The target is a bacterial FAS1 domain-containing protein.

Target sequence: MPDIVDTAINAGTFSTLVMAITTAGLGAGPFTVFAPTDEAFSKLPSGTVESLLEDVIQLRKVLEYHVVSGKVMAADVVKLESATTTEGSTVKIDASNGVKVNDATVVTPDVEADNGVIHIIDTVLIPR

Starting binder: SRAMRYFDEFLEVMQRLARNPTPELLRELERAERRIRRYIRRNGVKGIPISNVILFDIMPIIVRVIRERVRAAQ

Co-folded model of the target and the binder:
Amino acid sequence: MPDIVDTAINAGTFSTLVMAITTAGLGAGPFTVFAPTDEAFSKLPSGTVESLLEDVIQLRKVLEYHVVSGKVMAADVVKLESATTTEGSTVKIDASNGVKVNDATVVTPDVEADNGVIHIIDTVLIPR
Amino acid sequence: SRAMRYFDEFLEVMQRLARNPTPELLRELERAERRIRRYIRRNGVKGIPISNVILFDIMPIIVRVIRERVRAAQ
Repeated sequence: MPDIVDTAINAGTFSTLVMAITTAGLGAGPFTVFAPTDEAFSKLPSGTVESLLEDVIQLRKVLEYHVVSGKVMAADVVKLESATTTEGSTVKIDASNGVKVNDATVVTPDVEADNGVIHIIDTVLIPR
Repeated sequence: SRAMRYFDEFLEVMQRLARNPTPELLRELERAERRIRRYIRRNGVKGIPISNVILFDIMPIIVRVIRERVRAAQ
């Protein structure tokens, strides 16, 4: 079997998340995670990370906005107009030209693990 | 749980640094990060909420941004 953990680690951020999903260590799964690349974090407007550090409640909401309950493979994502995140609000799905989640493009879909799936995205998702 | 307490302590120090970016608080933040890293190395991620696992994975970015703010405030 291909080493899914090594594949996700080589894609950058989220090595521990991949390991947790792979080992089923998180409990209430399965999960779908939209995981930003390291470059996606560099695209954030100046001061955005700093503002999140001042507001832990908002920081947690941003993290939860990247997670959808259930294992939603890319073939199923493209059938959706939206998905409700564990933060509670929705992301918009646009499959007309590739797959977009809000303003983020899925660059590597379907990184599978036992307790979920990871879709690698090129932009950090910010609620509203 | 002990893991939950360690994450809460990291976030508390992080918020104090937002108000007062000092080298002393930065050292405290780095100690809190090491405590979490040691815990995960020993125990894995079992029982840790997915949002805290994600937080742990971006922690190097957080520490880098804070270190730059402390340097700028000196």

All structures and binding effects here are model predictions, so experiments might show something different.

Problem: Do the binder mutations F56T and V65N affect predicted binding?

Solution: They seem to: it weakens sharply. In the template, our running best design, F56 rests on target T16, and V65 on target V49, E50 and L53. The mutant has no reliable pose. Polar asparagine may suit that largely greasy patch poorly, though either mutation could be responsible.

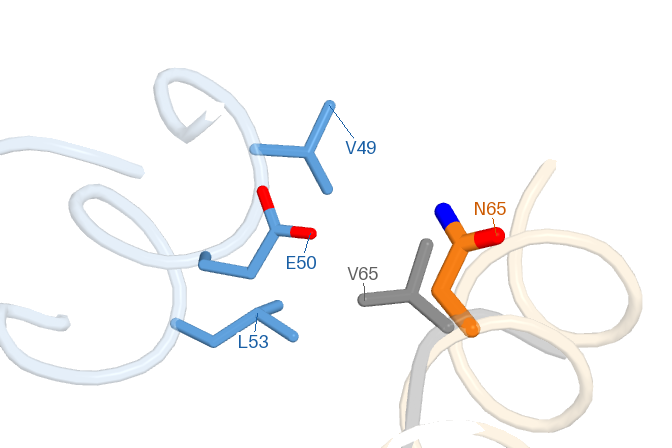
V65N overlaid on the template's pose near target V49, E50 and L53, with the old side chain gray, the new orange and target residues blue. The close-ups each come from a single predicted structure, whose polar contacts are dashed; a bond that most other predictions lack is treated as absent in the text.

Problem: Is predicted binding better after I54V and F56D, or not?

Solution: It's far worse, and the mutant cannot be placed confidently. Valine shortens a side chain that meets target L17 and L63, while aspartate brings charge beside target T16. Either could spoil the packing.

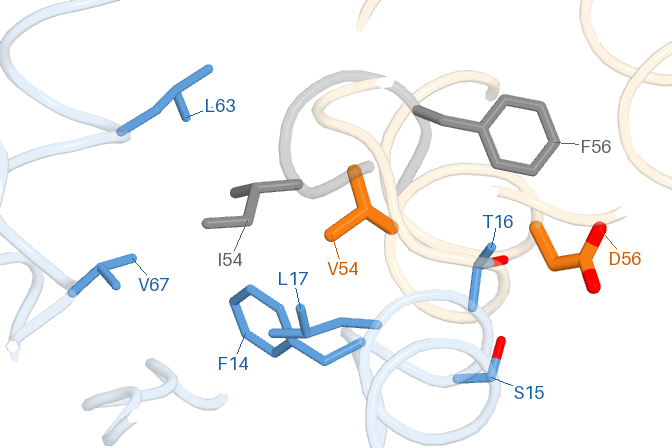
I54V and F56D overlaid on the template's pose near target T16, L17 and L63.

Problem: Where do I48Y and V53S belong: stronger binder, weaker binder or no change?

Solution: A much weaker binder is predicted, with no dependable pose. Binder loop residue I48 only grazes target L26, whereas V53 in helix 3 sits against target T16 and L17. Serine may give up useful nonpolar contact there.

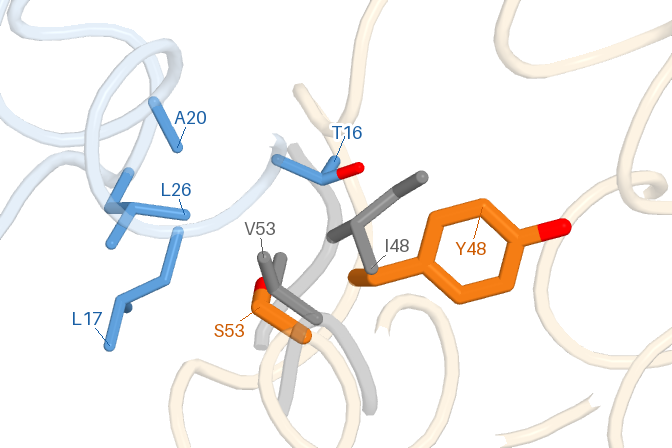
V53S and I48Y overlaid on the template's pose near target T16, L17 and L26.

Problem: Do D57N and R69K change modelled binding?

Solution: Apparently so: it drops steeply, leaving the pose uncertain. Binder D57 hydrogen-bonds to target T16 and the backbone of T16 and L17, while binder R69 forms a salt bridge with target E54. Both swaps look mild, but one removes a charge and the other shortens a charged side chain.

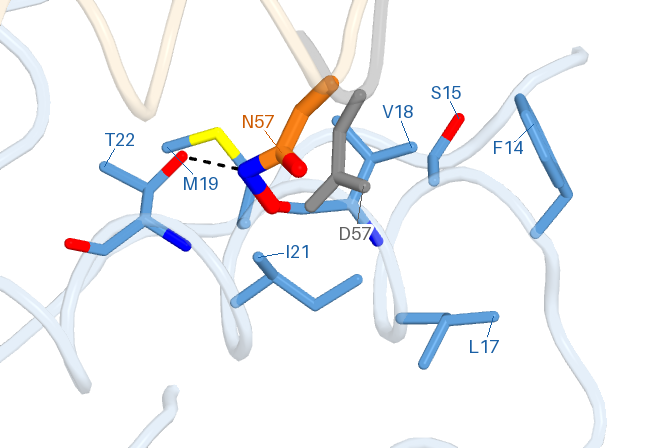
D57N beside target F14, S15 and L17.

Problem: Is binding expected to improve with I50L and F56D?

Solution: No, it's much worse, with no convincing placement. Binder I50 nestles among target L17, L26, F31 and V67, where leucine's different branching might fit badly. F56D has now featured in two losses, though never alone.

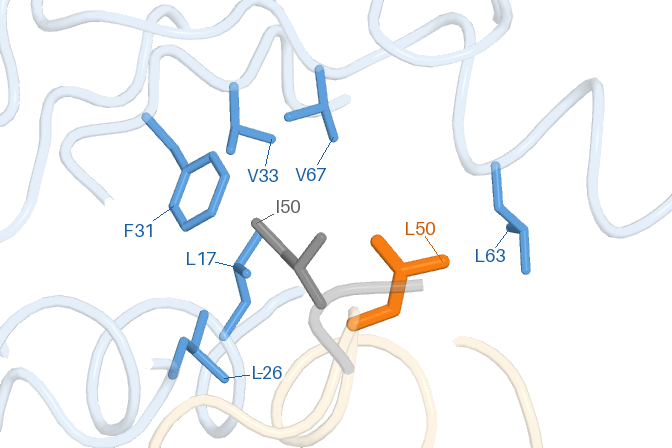
I50L overlaid on the template's pose among target L17, L26, F31 and V67.

Problem: Do K46D and V53Y make the binder stronger, weaker or no different?

Solution: Far weaker, by prediction, and the pose is unresolved. Binder K46 hardly reaches target G25, so the likelier trouble is a bulky tyrosine where valine fits against target T16 and L17.

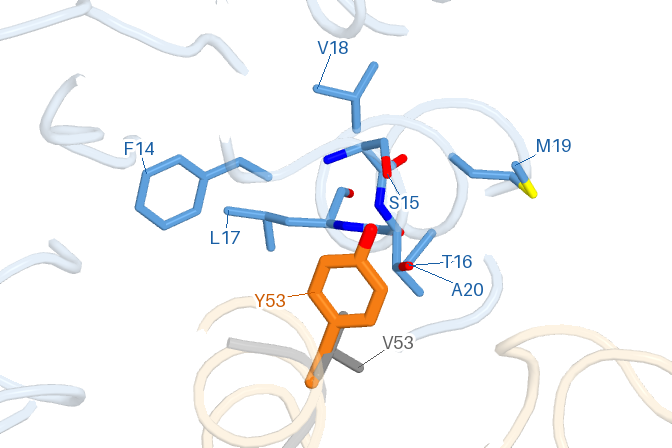
V53Y overlaid on the template's pose near target T16, L17 and A20.

Problem: Do G47T and I54Y affect computed binding?

Solution: They seem to: it weakens, and no trustworthy pose emerges. Binder G47 makes a backbone hydrogen bond with target G25, and threonine could restrict that loop. Tyrosine may also crowd target L17 and L63.

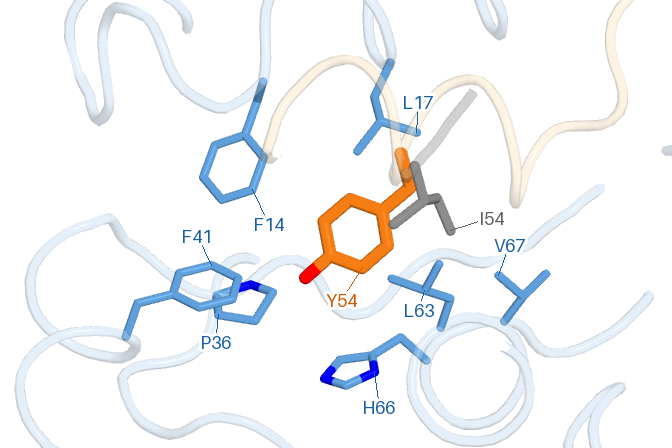
I54Y among target F14, L17, L63 and H66.

Problem: Is predicted binding better after S51H, D57P and I66L?

Solution: Not better; about the same. Proline touches target L17 but loses aspartate's hydrogen bonds, and binder L66 keeps the contact with target L53. New hydrogen bonds, from binder H51 to target R60 and binder Q15 to the backbone of target V56, may compensate. The starting design remains the template.

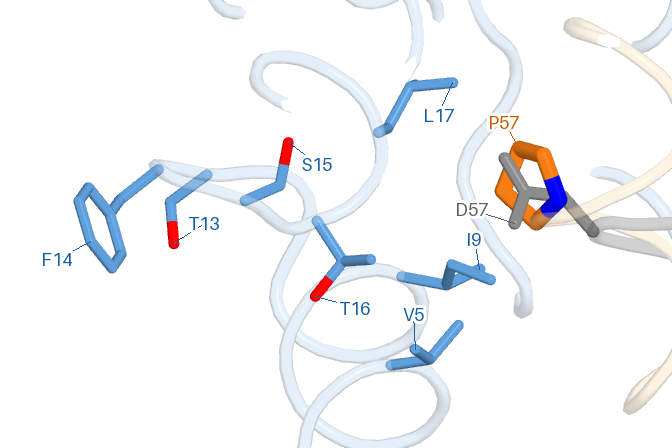
D57P beside target F14, T16 and L17.

Problem: Which bin fits I54L with I61F: stronger, weaker or unchanged?

Solution: Stronger, in the prediction. Binder L54 keeps target L63 and trades L17 for F14, while binder F61 reaches target V49 as well as F41. The larger ring plausibly covers more hydrophobic surface, but the two effects cannot be separated. This mutant becomes the template.

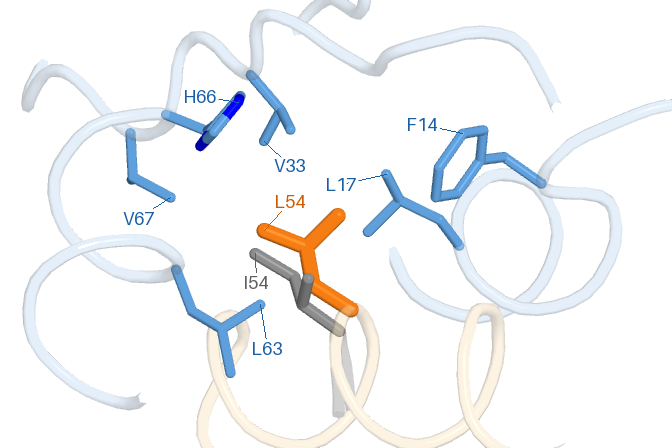
I54L among target F14, L17 and L63.

Problem: Do L11E, L54Y and F56H alter predicted binding?

Solution: It appears so: it weakens greatly, without a reliable pose. Glutamate puts charge where binder L11, in helix 1, meets the nonpolar target V56. Tyrosine at binder position 54 may again be too large beside target L63.

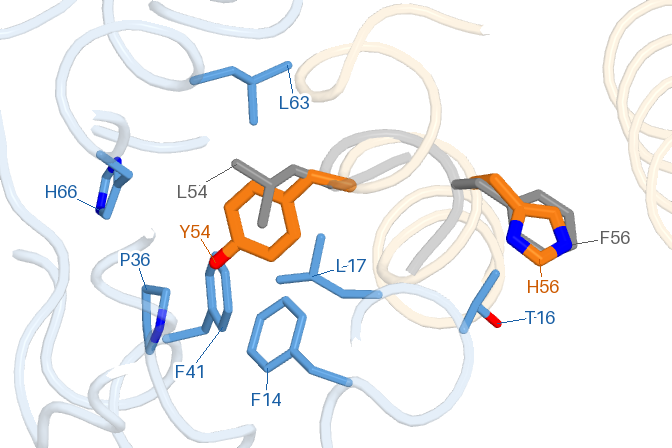
L54Y and F56H overlaid on the template's pose near target F14, T16 and L63.

Problem: Is modelled binding better with Q15Y, V45I and D57V?

Solution: No, it's far worse, and the placement is uncertain. Binder V45 touches target A20, Q15 hydrogen-bonds to the backbone of target V56, and D57 bonds to target T16 and L17. Replacing both polar side chains at once may cost too much.

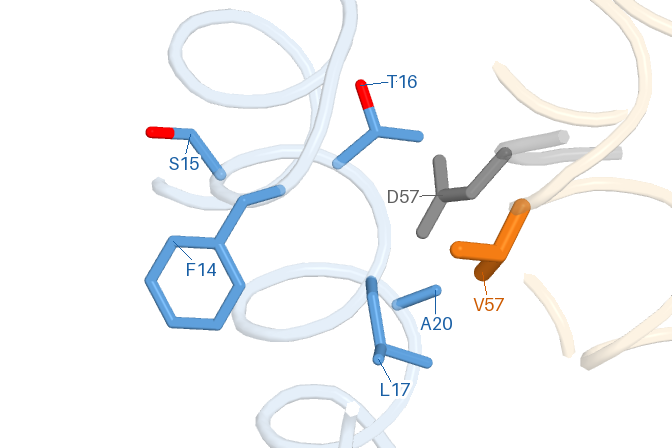
D57V beside target F14, T16 and L17.

Problem: How do K46A, V65F and I66L sort: stronger, weaker or no change?

Solution: A stronger binder is predicted. Binder F65 spans target V49, E50 and L53, where the template's valine reaches just V49 and L53. Binder L66 still meets target L53, and A46 only skims the target. Broader aromatic packing may outweigh a backbone hydrogen bond lost by binder D57. All three mutations enter the template.

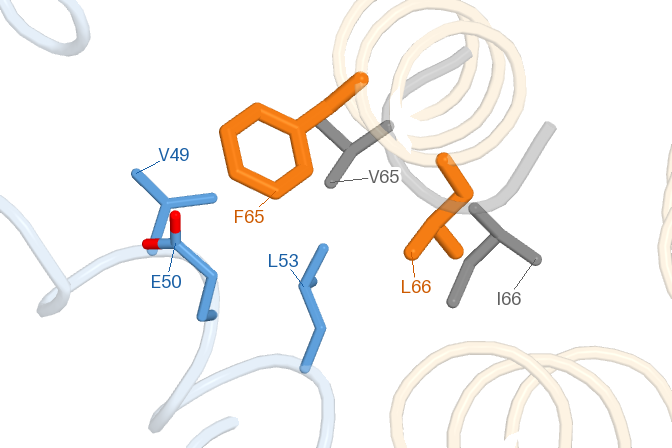
V65F and I66L against target V49, E50 and L53.

Problem: Do S51E and F56A affect predicted binding?

Solution: They seem to: it improves greatly. Binder E51 lies against target L63 and E64, which serine only brushes, and the small A56 still touches target T16. Elsewhere, binder I40, L54 and D57 gain contacts with target M19, H66 and F14, respectively. Shedding the ring might let helix 3 settle better, but the contacts don't fully explain the gain, especially as binder E51 and target E64 share a negative charge. Both mutations carry forward.

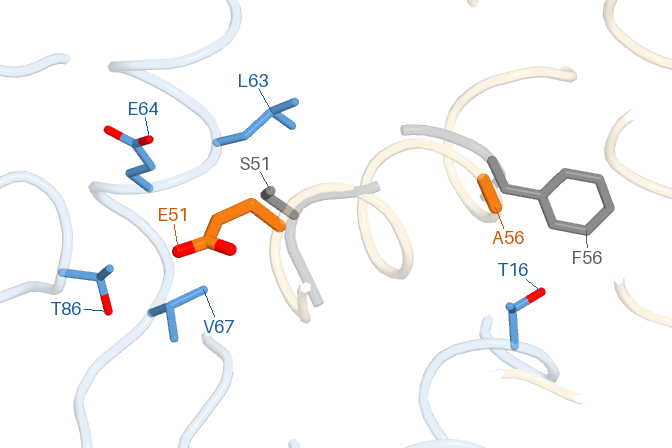
S51E and F56A near target T16, L63 and E64.

Problem: Is computed binding better after V53A and D57E, or not?

Solution: It's worse. Alanine keeps target L17 but loses T16 and A20. Glutamate still hydrogen-bonds to the target backbone, though no longer to the side chain of target T16. Either loss could loosen the fit.

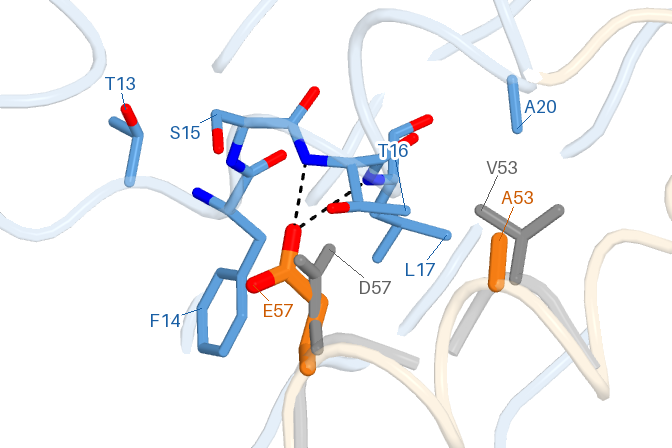
D57E and V53A beside target S15, T16, L17 and A20.

Problem: Stronger, weaker or no change: where do Q15R and E51H fall?

Solution: Essentially no change is predicted. Histidine removes the like-charge pairing with target E64 and adds contact with target R60. However, arginine loses the hydrogen bond to target V56, and binder D8 loses its salt bridge to target R60. The effects may cancel, and the template stays.

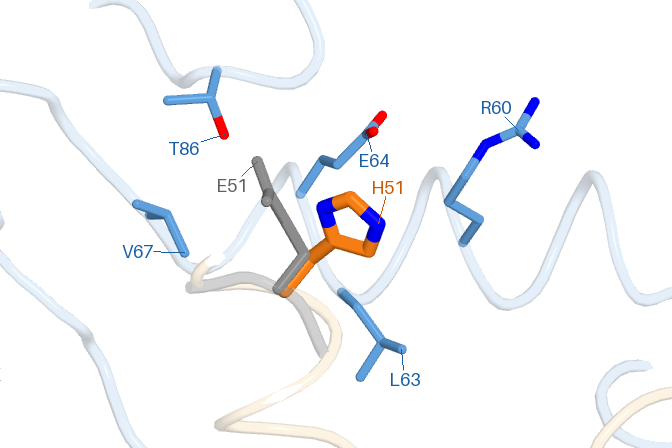
E51H near target R60, L63 and E64.

Problem: Do L54G and I62M influence modelled binding?

Solution: They appear to: it falls sharply, with no credible pose. Binder L54 fills a pocket lined by target L17, V33, L63 and H66. Glycine would leave this empty and may destabilize the helix, although methionine beside target L53 could also contribute.

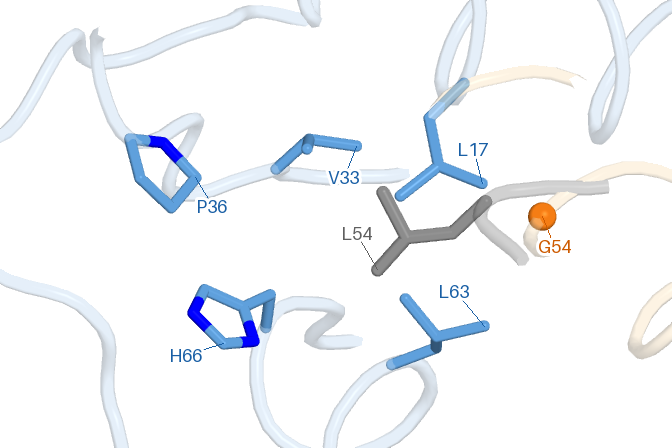
L54G among target L17, V33, L63 and H66.

Problem: Is binding expected to be better with M14Y, A18R and D57E?

Solution: No, it's much worse, and the binder's position is unclear. In helix 1, M14 meets target L53 and L59, and A18 meets target L53 and E54. Larger residues may crowd this face, while glutamate could disturb the hydrogen bonds around target T16.

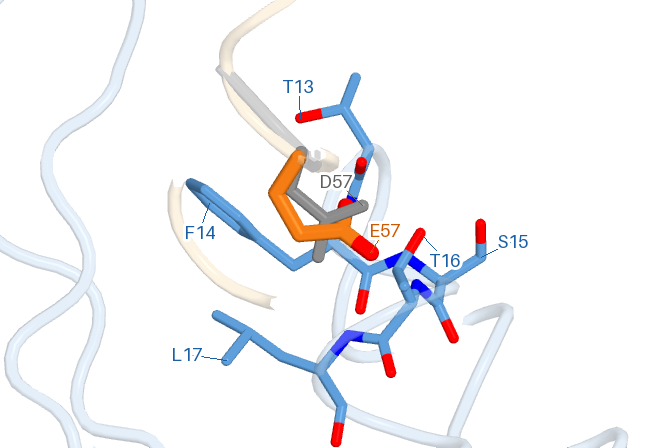
D57E overlaid on the template's pose near target F14, T16 and L17.

Problem: Do M14Y and V53Y give a stronger, weaker or unchanged binder?

Solution: A far weaker one is predicted, lacking a dependable pose. Each mutation has already appeared in a losing mutant. Tyrosine may be too bulky against target T16, L17 and A20, against target L53 and L59, or both.

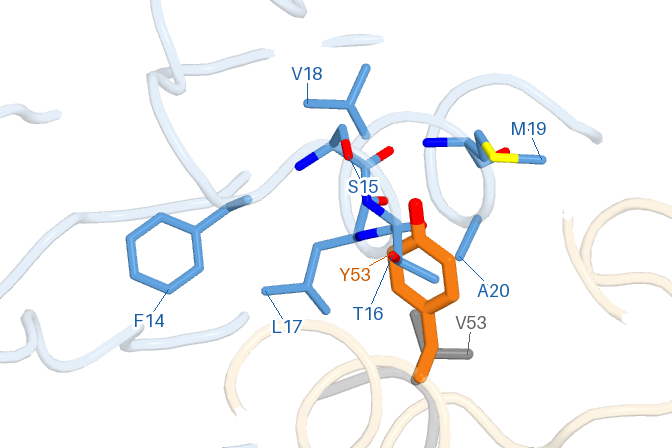
V53Y overlaid on the template's pose near target T16, L17 and A20.

Problem: Do A18L and I58W affect predicted binding?

Solution: They don't appear to. Leucine keeps alanine's partners, while tryptophan extends beyond target F41 to P36, V62, L63 and H66. Meanwhile, binder M14 loses target L59, and binder Q15 switches hydrogen-bond partners, perhaps offsetting the added packing. Neither mutation is kept.

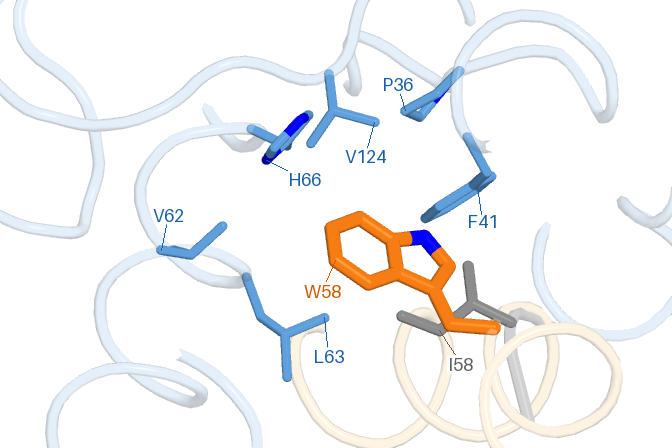
I58W among target P36, F41, V62, L63 and H66.

The best design overall carries K46A, S51E, I54L, F56A, I61F, V65F and I66L. It has a confidently modelled interface and is predicted to bind far better than the start.

Final binder: SRAMRYFDEFLEVMQRLARNPTPELLRELERAERRIRRYIRRNGVAGIPIENVLLADIMPFIVRFLRERVRAAQ

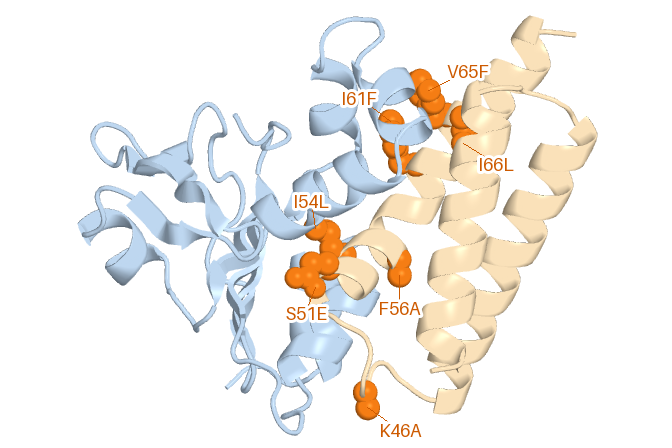
The final complex, with the target pale blue, the binder pale orange and side chains that differ from the start as orange spheres.

The predictions favor a largely hydrophobic face on binder helix 3. I50, V53 and L54 surround target L17 with aliphatic side chains, while F61 and F65 cover target F41, V49 and L53. Alanine is enough at binder position 56. Polar contacts border this face: binder D57 hydrogen-bonds to target T16 and L17, and binder D8, R64 and R69 pair with target R60, D38 and E54, respectively. Helix 1 adds L11 and M14 against target V56, L53 and L59.

On the binder, the predictions disfavor shrinking positions 53 or 54, tyrosine at 14, 53 or 54, and polar residues at 56. Aspartate is the safest choice at 57, although one proline mutant holds level, while 51 and 58 look more tolerant. Because every mutant combines mutations, these preferences remain inferences.